# Tuning a minibinder against a DUF695 domain-containing protein

The starting design is a 63-residue minibinder with no dependable position on its target, a DUF695 domain-containing protein from Sphingobacteriaceae. All structures and binding outcomes here are computed, and none has been measured in an experiment.

Target sequence: MFARLFQFYREKSWLNWFLSVPLDYKNMKWISTNVVYDEFPLYLRRPDYQDVWNYKIRFTQRLNISHHLDKVKQNGLPESDYNLSLSDFDSDLCNLFDDHSEGIIFLIETYGGERNYWYYISEQTDYLNKIERIRQEFPNNAIESDLNDDTNWGFIKSYPFEIYNK

Starting binder sequence: MFEAKSGNITFRLIPKGKGKYEFIIQDDLDPSNKIVKHLKKEDEDLKLVIEKFKAGGSEYIEE

Each variant is built on the best design so far, which I call the reference. Swaps are always in the binder.

## The binder's loops and neighbouring strands

Swapping Asp27 to His leaves predicted affinity about level with the reference. An acid on the third strand becomes an imidazole ring, but neither design docks reliably, so there are no contacts to compare. Asp27 stays.

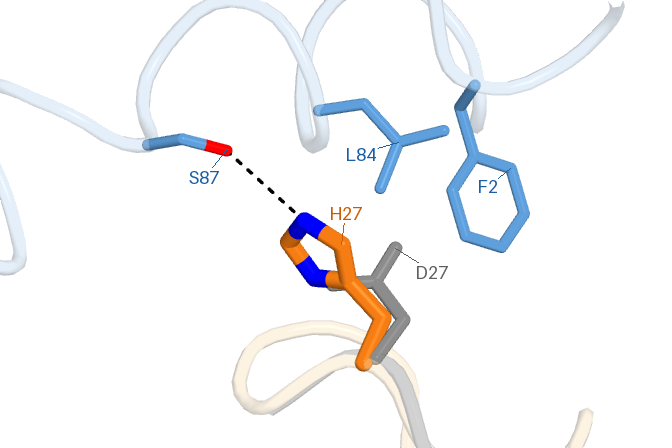
Asp27 to His near target Phe2, Leu84 and Ser87, with the old binder laid onto the new pose, the old side chain gray, the new one orange and target residues blue. Dashes in these pictures mark polar contacts in a single prediction; the discussion ignores those that don't recur across predictions.

The Leu29 to Asp variant is predicted to bind about as strongly as the reference. Putting a charge in place of this greasy loop residue leaves the binder's placement unresolved, and Leu29 stays.

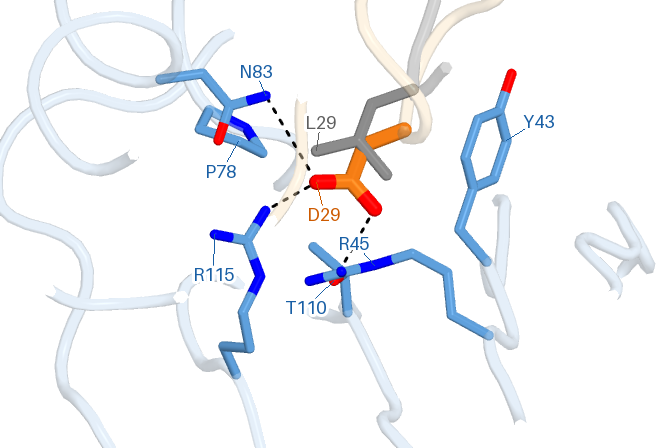
Leu29 to Asp, with target Tyr43, Arg45, Pro78, Thr110 and Arg115.

With Gly7 to Lys, modelled engagement with the target remains about steady. A flexible loop residue acquires a long, positive side chain, yet the binder still finds no definite seat. The starting design remains the reference.

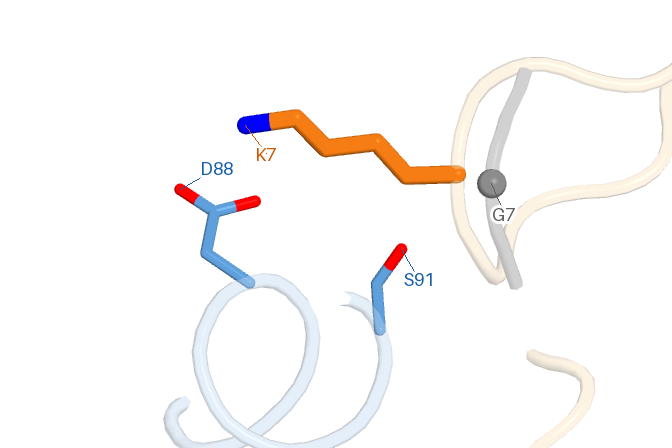
Gly7 to Lys near target Asp88 and Ser91, with the old binder laid onto the new pose.

If Asn33 to Asp and Lys37 to Met are introduced together, the predicted verdict is improved binding. The binder now has a credible pose, in which both of these fourth-strand positions reach the target. Asp33 hydrogen bonds to target Ser80 and rests against target Met1, while Met37 lies against target Trp14. A carboxylate is a good partner for a hydroxyl, and methionine suits an indole face, but neither swap is tested alone, so the credit cannot be divided. Both go into the new reference.

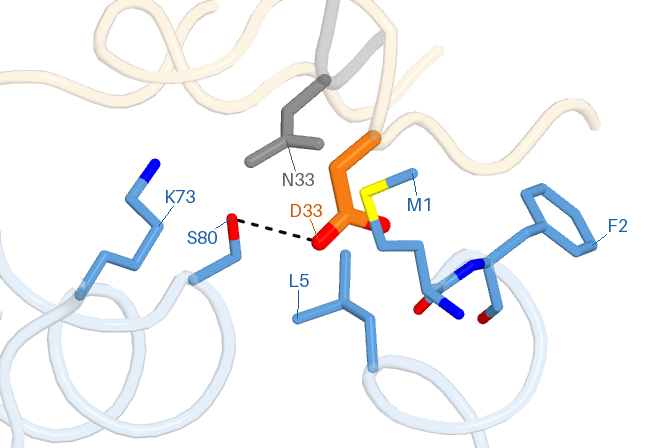
Asn33 to Asp, with target Met1, Phe2, Lys73 and Ser80.

## The target loop around Leu23

Swapping Ser58 to Tyr raises predicted affinity far above the reference. The serine has no consistent partner, whereas the tyrosine reaches from its loop to lie against target Leu23 and Lys26 and hydrogen bond to the backbone of target Asp24. Its ring offers a broad packing surface, with a polar tip suited to exposed backbone.

Elsewhere, binder Asn8 moves its hydrogen bond from target Arg115 to Asn83, and binder Leu29 picks up target Thr110. Target Trp14 gains binder Ile35 but loses binder Phe23 and Val49. Tyr58 is carried forward.

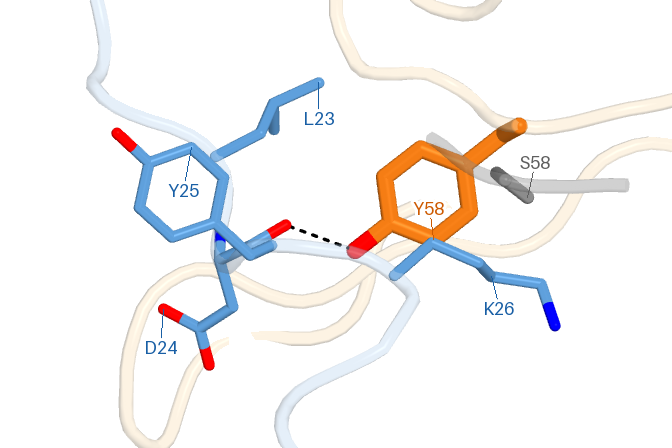
Ser58 to Tyr, with target Leu23, Asp24, Tyr25 and Lys26.

The Tyr58 to Phe variant is expected to bind less strongly. Removing just the hydroxyl eliminates the backbone hydrogen bond, and the ring also gives up target Leu23 and Lys26, only grazing Asp24 and Tyr25. This suggests that the hydroxyl holds the ring where it can pack. The reference keeps tyrosine.

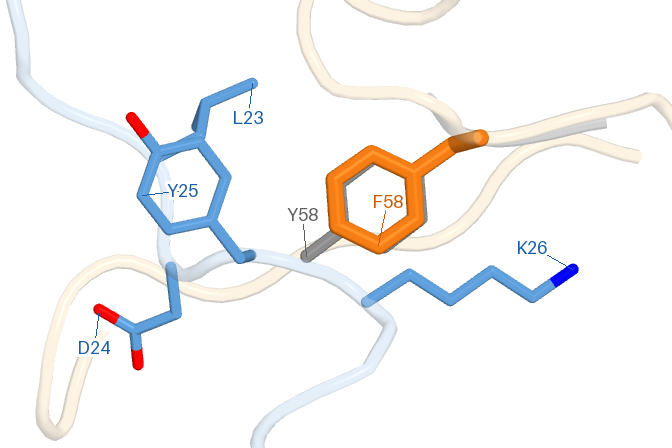
Tyr58 to Phe, beside target Leu23, Asp24, Tyr25 and Lys26.

## The target helix around Trp17 and Phe18

With Phe11 to Met, modelled engagement strengthens. Phenylalanine on the second strand touches target Trp17, Phe18, Val21 and Leu23, and methionine keeps all but Val21. Binder Phe23, Leu39 and Val49 now close onto target Trp14, while binder Ile35 leaves it and binder Met37 loses a contact with target Glu11.

My reading is that a slimmer, more flexible hydrophobic side chain lets the surrounding surfaces settle together, so the benefit may lie mostly with its neighbours. Met11 joins the reference.

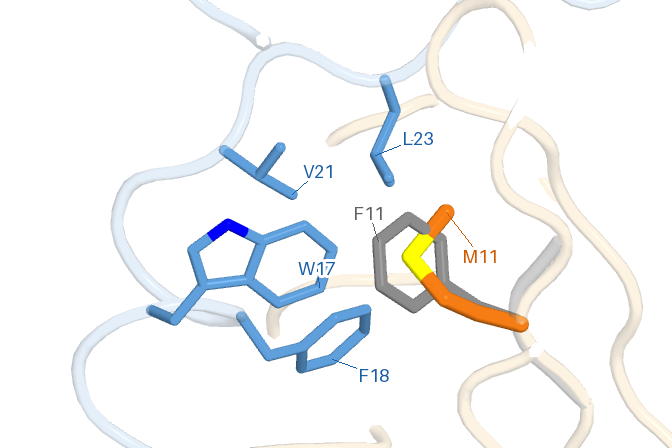
Phe11 to Met, with target Trp17, Phe18, Val21 and Leu23.

If Ile25 to Phe is introduced, the prediction is severely impaired binding. Isoleucine on the third strand touches target Trp17, while phenylalanine reaches target Trp14, Leu15 and Phe18 as well. New contacts also form at binder Ser6, Asn8 and Ile9. However, binder Met11 loses target Leu23, and Asn8 loses target Tyr43 and Asn83.

The ring plausibly acts as a wedge, touching more of the helix while displacing the rest of the interface. Ile25 stays.

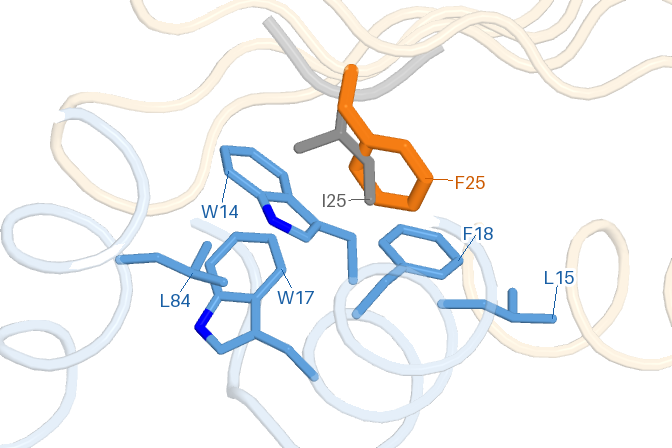
Ile25 to Phe, with target Trp14, Leu15, Trp17 and Phe18.

Swapping Lys52 to Ile drops predicted affinity far below the reference. From the binder's helix, lysine lies along target Phe18, Leu19, Val21 and Leu23 and hydrogen bonds to the backbone of Leu19 and Val21. With isoleucine, the binder no longer docks reliably.

Lysine appears to do two jobs here: its long hydrocarbon stem packs, and its amine satisfies carbonyls at the end of the target helix. A short, branched side chain has neither that reach nor a donor, and Lys52 is kept.

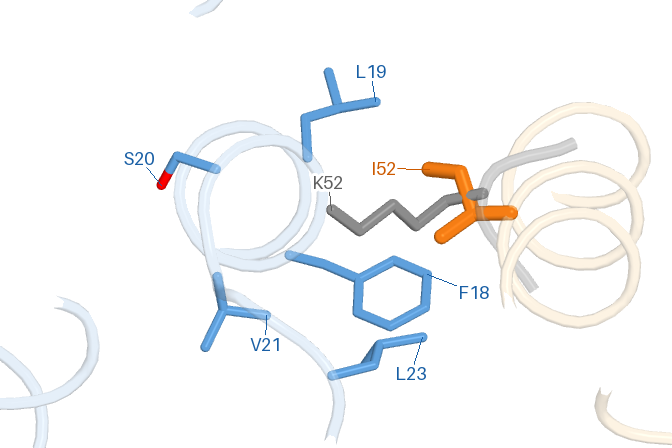
Lys52 to Ile, with target Phe18, Leu19, Val21 and Leu23.

## The target surface around Ser80 and Asn83

The variant combining Ile9 to Tyr and Asp27 to His is predicted to bind far less strongly. In the reference, Ile9 on the second strand nestles against target Trp17 and Leu84, while Asp27 touches target Ser80 and hydrogen bonds to it and to target Asn83. The variant has no trustworthy pose.

Tyrosine may be too bulky, histidine may break the hydrogen bonds, or both. The earlier neutral result for His27 does not clear it, since that design had no settled interface to lose. Neither swap is kept.

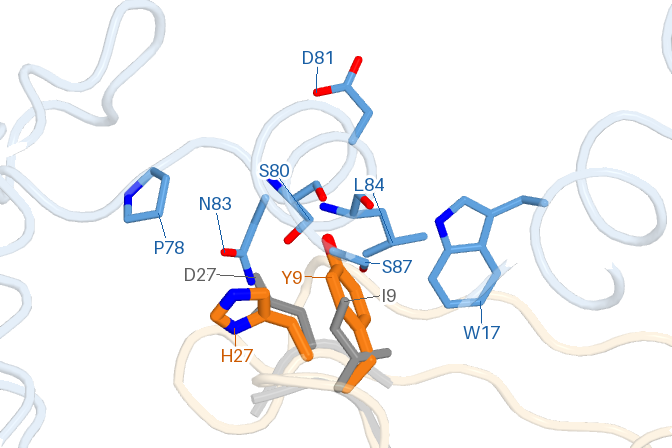
Ile9 to Tyr and Asp27 to His near target Trp17, Ser80, Asn83 and Leu84, with the variant laid onto the earlier design's pose.

With Leu29 to His, modelled engagement fades. Both side chains sit among target Tyr43, Leu77, Pro78 and Thr110, and histidine even adds a hydrogen bond to target Arg115. Nearby, binder Asn8 trades target Tyr43 and Asn83 for Arg45, and binder Asp28 moves against Tyr43.

The new bond may not repay the cost of burying a polar ring and disturbing Asn8. Aspartate made no difference at this position, but that was before the binder had a defined pose. Leu29 stays.

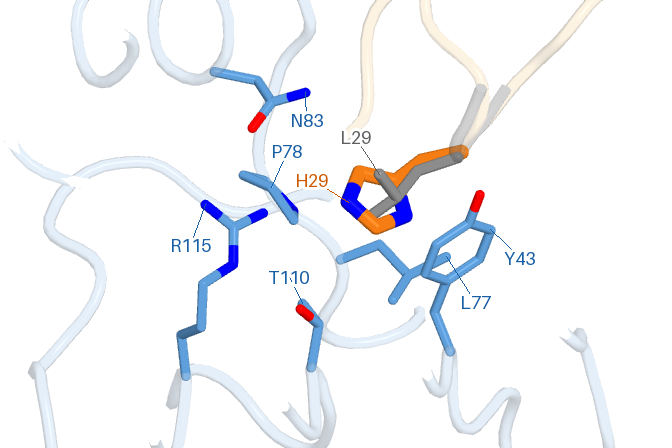
Leu29 to His, with target Tyr43, Leu77, Pro78, Thr110 and Arg115.

If Asp27 to Asn is introduced, the computed verdict is a large loss of binding. The hydrogen bonds from aspartate to target Ser80 and Asn83 give way to a complex with no reliable arrangement. Asparagine is almost the same size, but it lacks the charge and replaces an accepting oxygen with a donor group. Once the binder is docked this way, the site seems to need the carboxylate itself, and the reference keeps it.

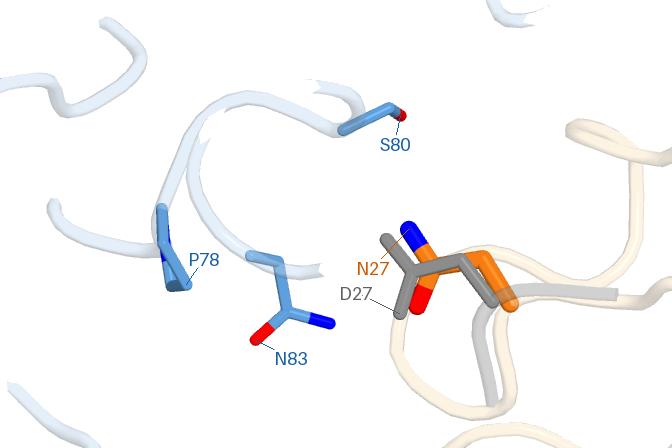
Asp27 to Asn, with target Pro78, Ser80 and Asn83.

## Along the target from Leu23 back to Lys12

Swapping Ala4 to Pro sharply diminishes predicted affinity. Alanine on the first strand touches target Leu23, whereas proline makes no lasting contact. Binder Gly57 loses its backbone hydrogen bond to target Lys26, and at target Trp14, binder Ile25 and Asp45 come in as binder Leu39 drops away.

Proline restricts the backbone and has no amide hydrogen, so it may distort the strand just where binder Lys5 pairs with the backbone of target Asp24. Ala4 stays.

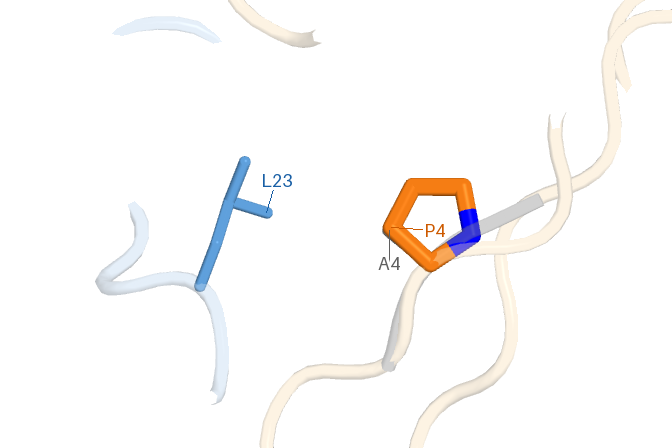
Ala4 to Pro, beside target Leu23.

The Leu39 to Asn variant is expected to bind much less strongly. Leucine on the fourth strand leans on target Trp14, while asparagine finds no stable partner. Binder Tyr58 gains packing with target Asp24, but the salt bridge from binder Asp45 to target Lys12 disappears, as does the bond from binder Gly57 to target Lys26. A polar amide is probably a poor cover for the indole, and Leu39 is retained.

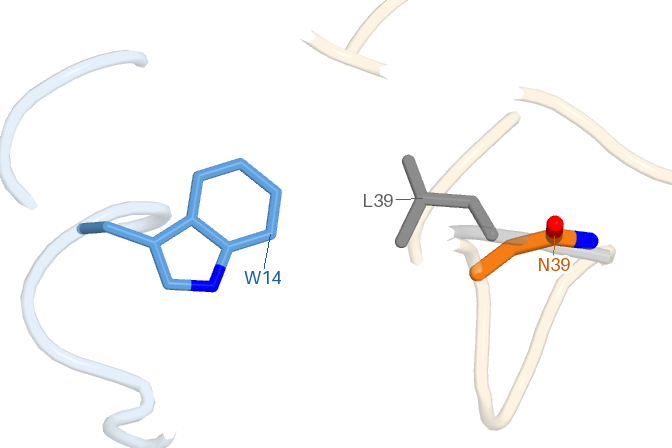
Leu39 to Asn, beside target Trp14.

With Phe23 to Tyr and Asp33 to Lys together, modelled engagement falls steeply. Phe23 on the third strand touches target Trp14 and Phe18, but tyrosine keeps only Phe18. Lys33 still touches target Ser80, without the hydrogen bond that aspartate makes. Binder Ile35 and Met37 gain contacts, while binder Asn8, Leu29 and Leu39 lose some.

Both swaps give something up, so this variant alone cannot apportion the damage. The reference is unchanged.

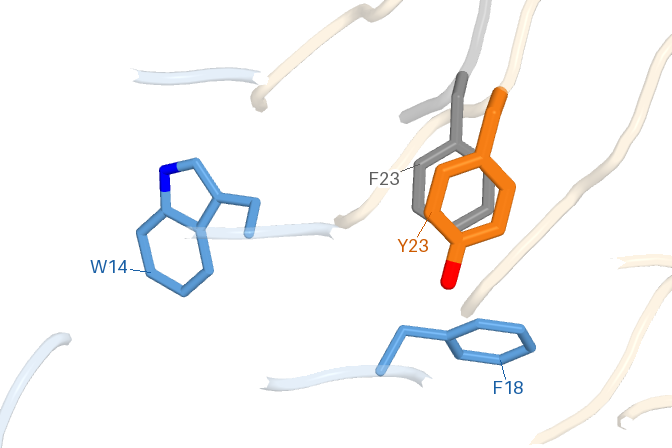
Phe23 to Tyr, with target Trp14 and Phe18.

If Asp45 to Trp is introduced, binding is predicted to suffer. Aspartate on the binder's helix forms a salt bridge with target Lys12 and touches target Leu15. Tryptophan keeps Leu15 and adds target Leu19, but forfeits the charge pair. Packing reshuffles too, with binder Ile25 replacing Phe23 and Met37 on target Trp14, and binder Met11 leaving target Leu23. The extra greasy surface apparently fails to cover these losses, and Asp45 stays.

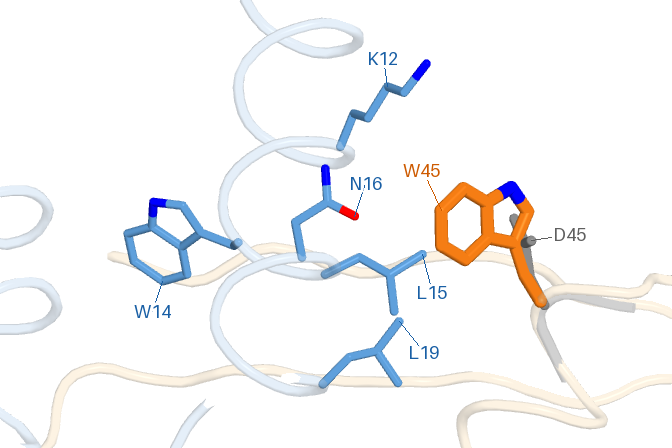
Asp45 to Trp, with target Lys12, Trp14, Leu15 and Leu19.

Swapping Phe23 to Tyr on its own lowers predicted affinity. Again the ring keeps target Phe18 and loses target Trp14. Binder Met37 and Leu39 also leave that tryptophan, though binder Ile25 moves in. The added hydroxyl probably fits poorly in this nonpolar cluster.

The loss is milder than with the double swap, which suggests that Lys33 does harm of its own there. Phe23 stays.

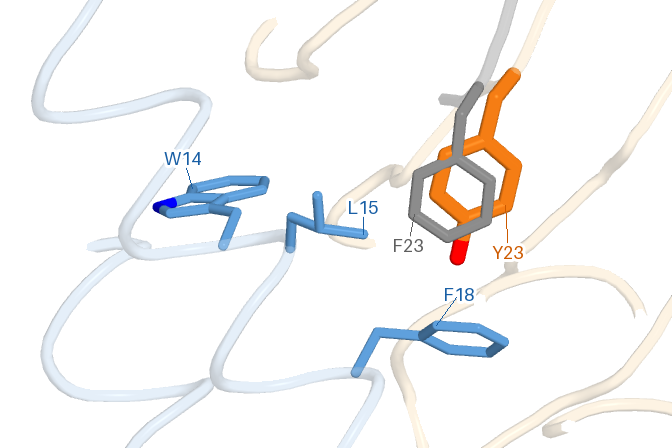
Phe23 to Tyr, with target Trp14, Leu15 and Phe18.

The variant combining Met11 to Gly and Val49 to Asn is predicted to bind far less strongly. In the reference, Met11 covers target Trp17, Phe18 and Leu23, and Val49 on the binder's helix meets target Trp14 and Phe18. The variant cannot be placed with any certainty. Glycine removes a side chain and may loosen the strand, while asparagine puts a polar group against aromatic rings. Either could be responsible, and neither is adopted.

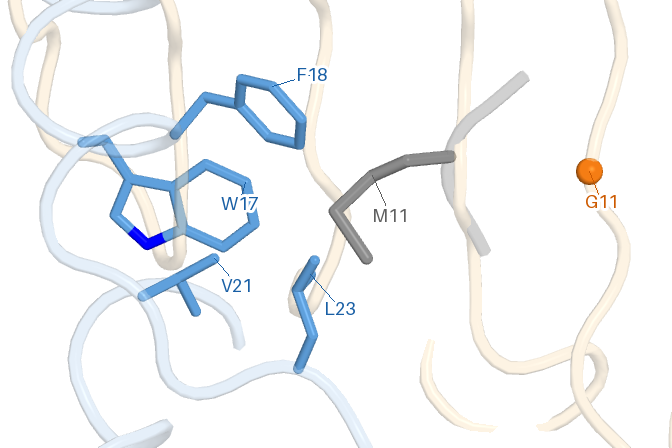
Met11 to Gly near target Trp17, Phe18, Val21 and Leu23, with the variant laid onto the earlier design's pose.

## The interface as a whole

The best design carries Phe11 to Met, Asn33 to Asp, Lys37 to Met and Ser58 to Tyr. It is predicted to bind far better than the starting design, and its interface is modelled with confidence.

Final binder sequence: MFEAKSGNITMRLIPKGKGKYEFIIQDDLDPSDKIVMHLKKEDEDLKLVIEKFKAGGYEYIEE

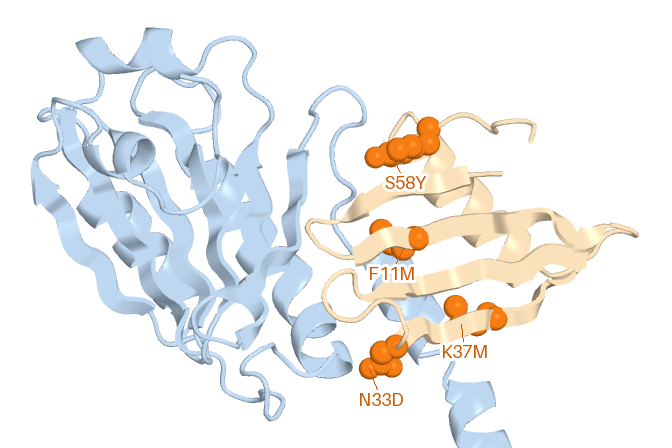
The final complex, with the target pale blue, the binder pale orange and the side chains that differ from the start as orange spheres.

The predictions favor a closely fitted nonpolar surface over target Trp14, Trp17, Phe18 and Leu23. The binder supplies it with flexible Met11, aromatic Phe23 and aliphatic Ile25 and Leu39. Binder Ile9, Met37 and Val49 also pack there, though none is tested alone. On the separate patch around target Tyr43 and Leu77, leucine is favored at binder position 29.

Around that surface, the predictions favor specific polar partners. The target's backbone from Leu19 to Asp24 takes side chains that both pack and hydrogen bond, namely binder Lys52 and Tyr58. Target Ser80 and Asn83 prefer a carboxylate at binder position 27, probably helped by another at 33, and target Lys12 pairs with an acid at binder position 45.

On this evidence, avoid proline at binder position 4, bulky rings at 25 and 45, and polar groups at 23, 29 and 39, and do not strip the charge from Asp27, the amine from Lys52 or the hydroxyl from Tyr58. A swap that adds contacts locally can still weaken predicted binding, so check what its neighbours lose.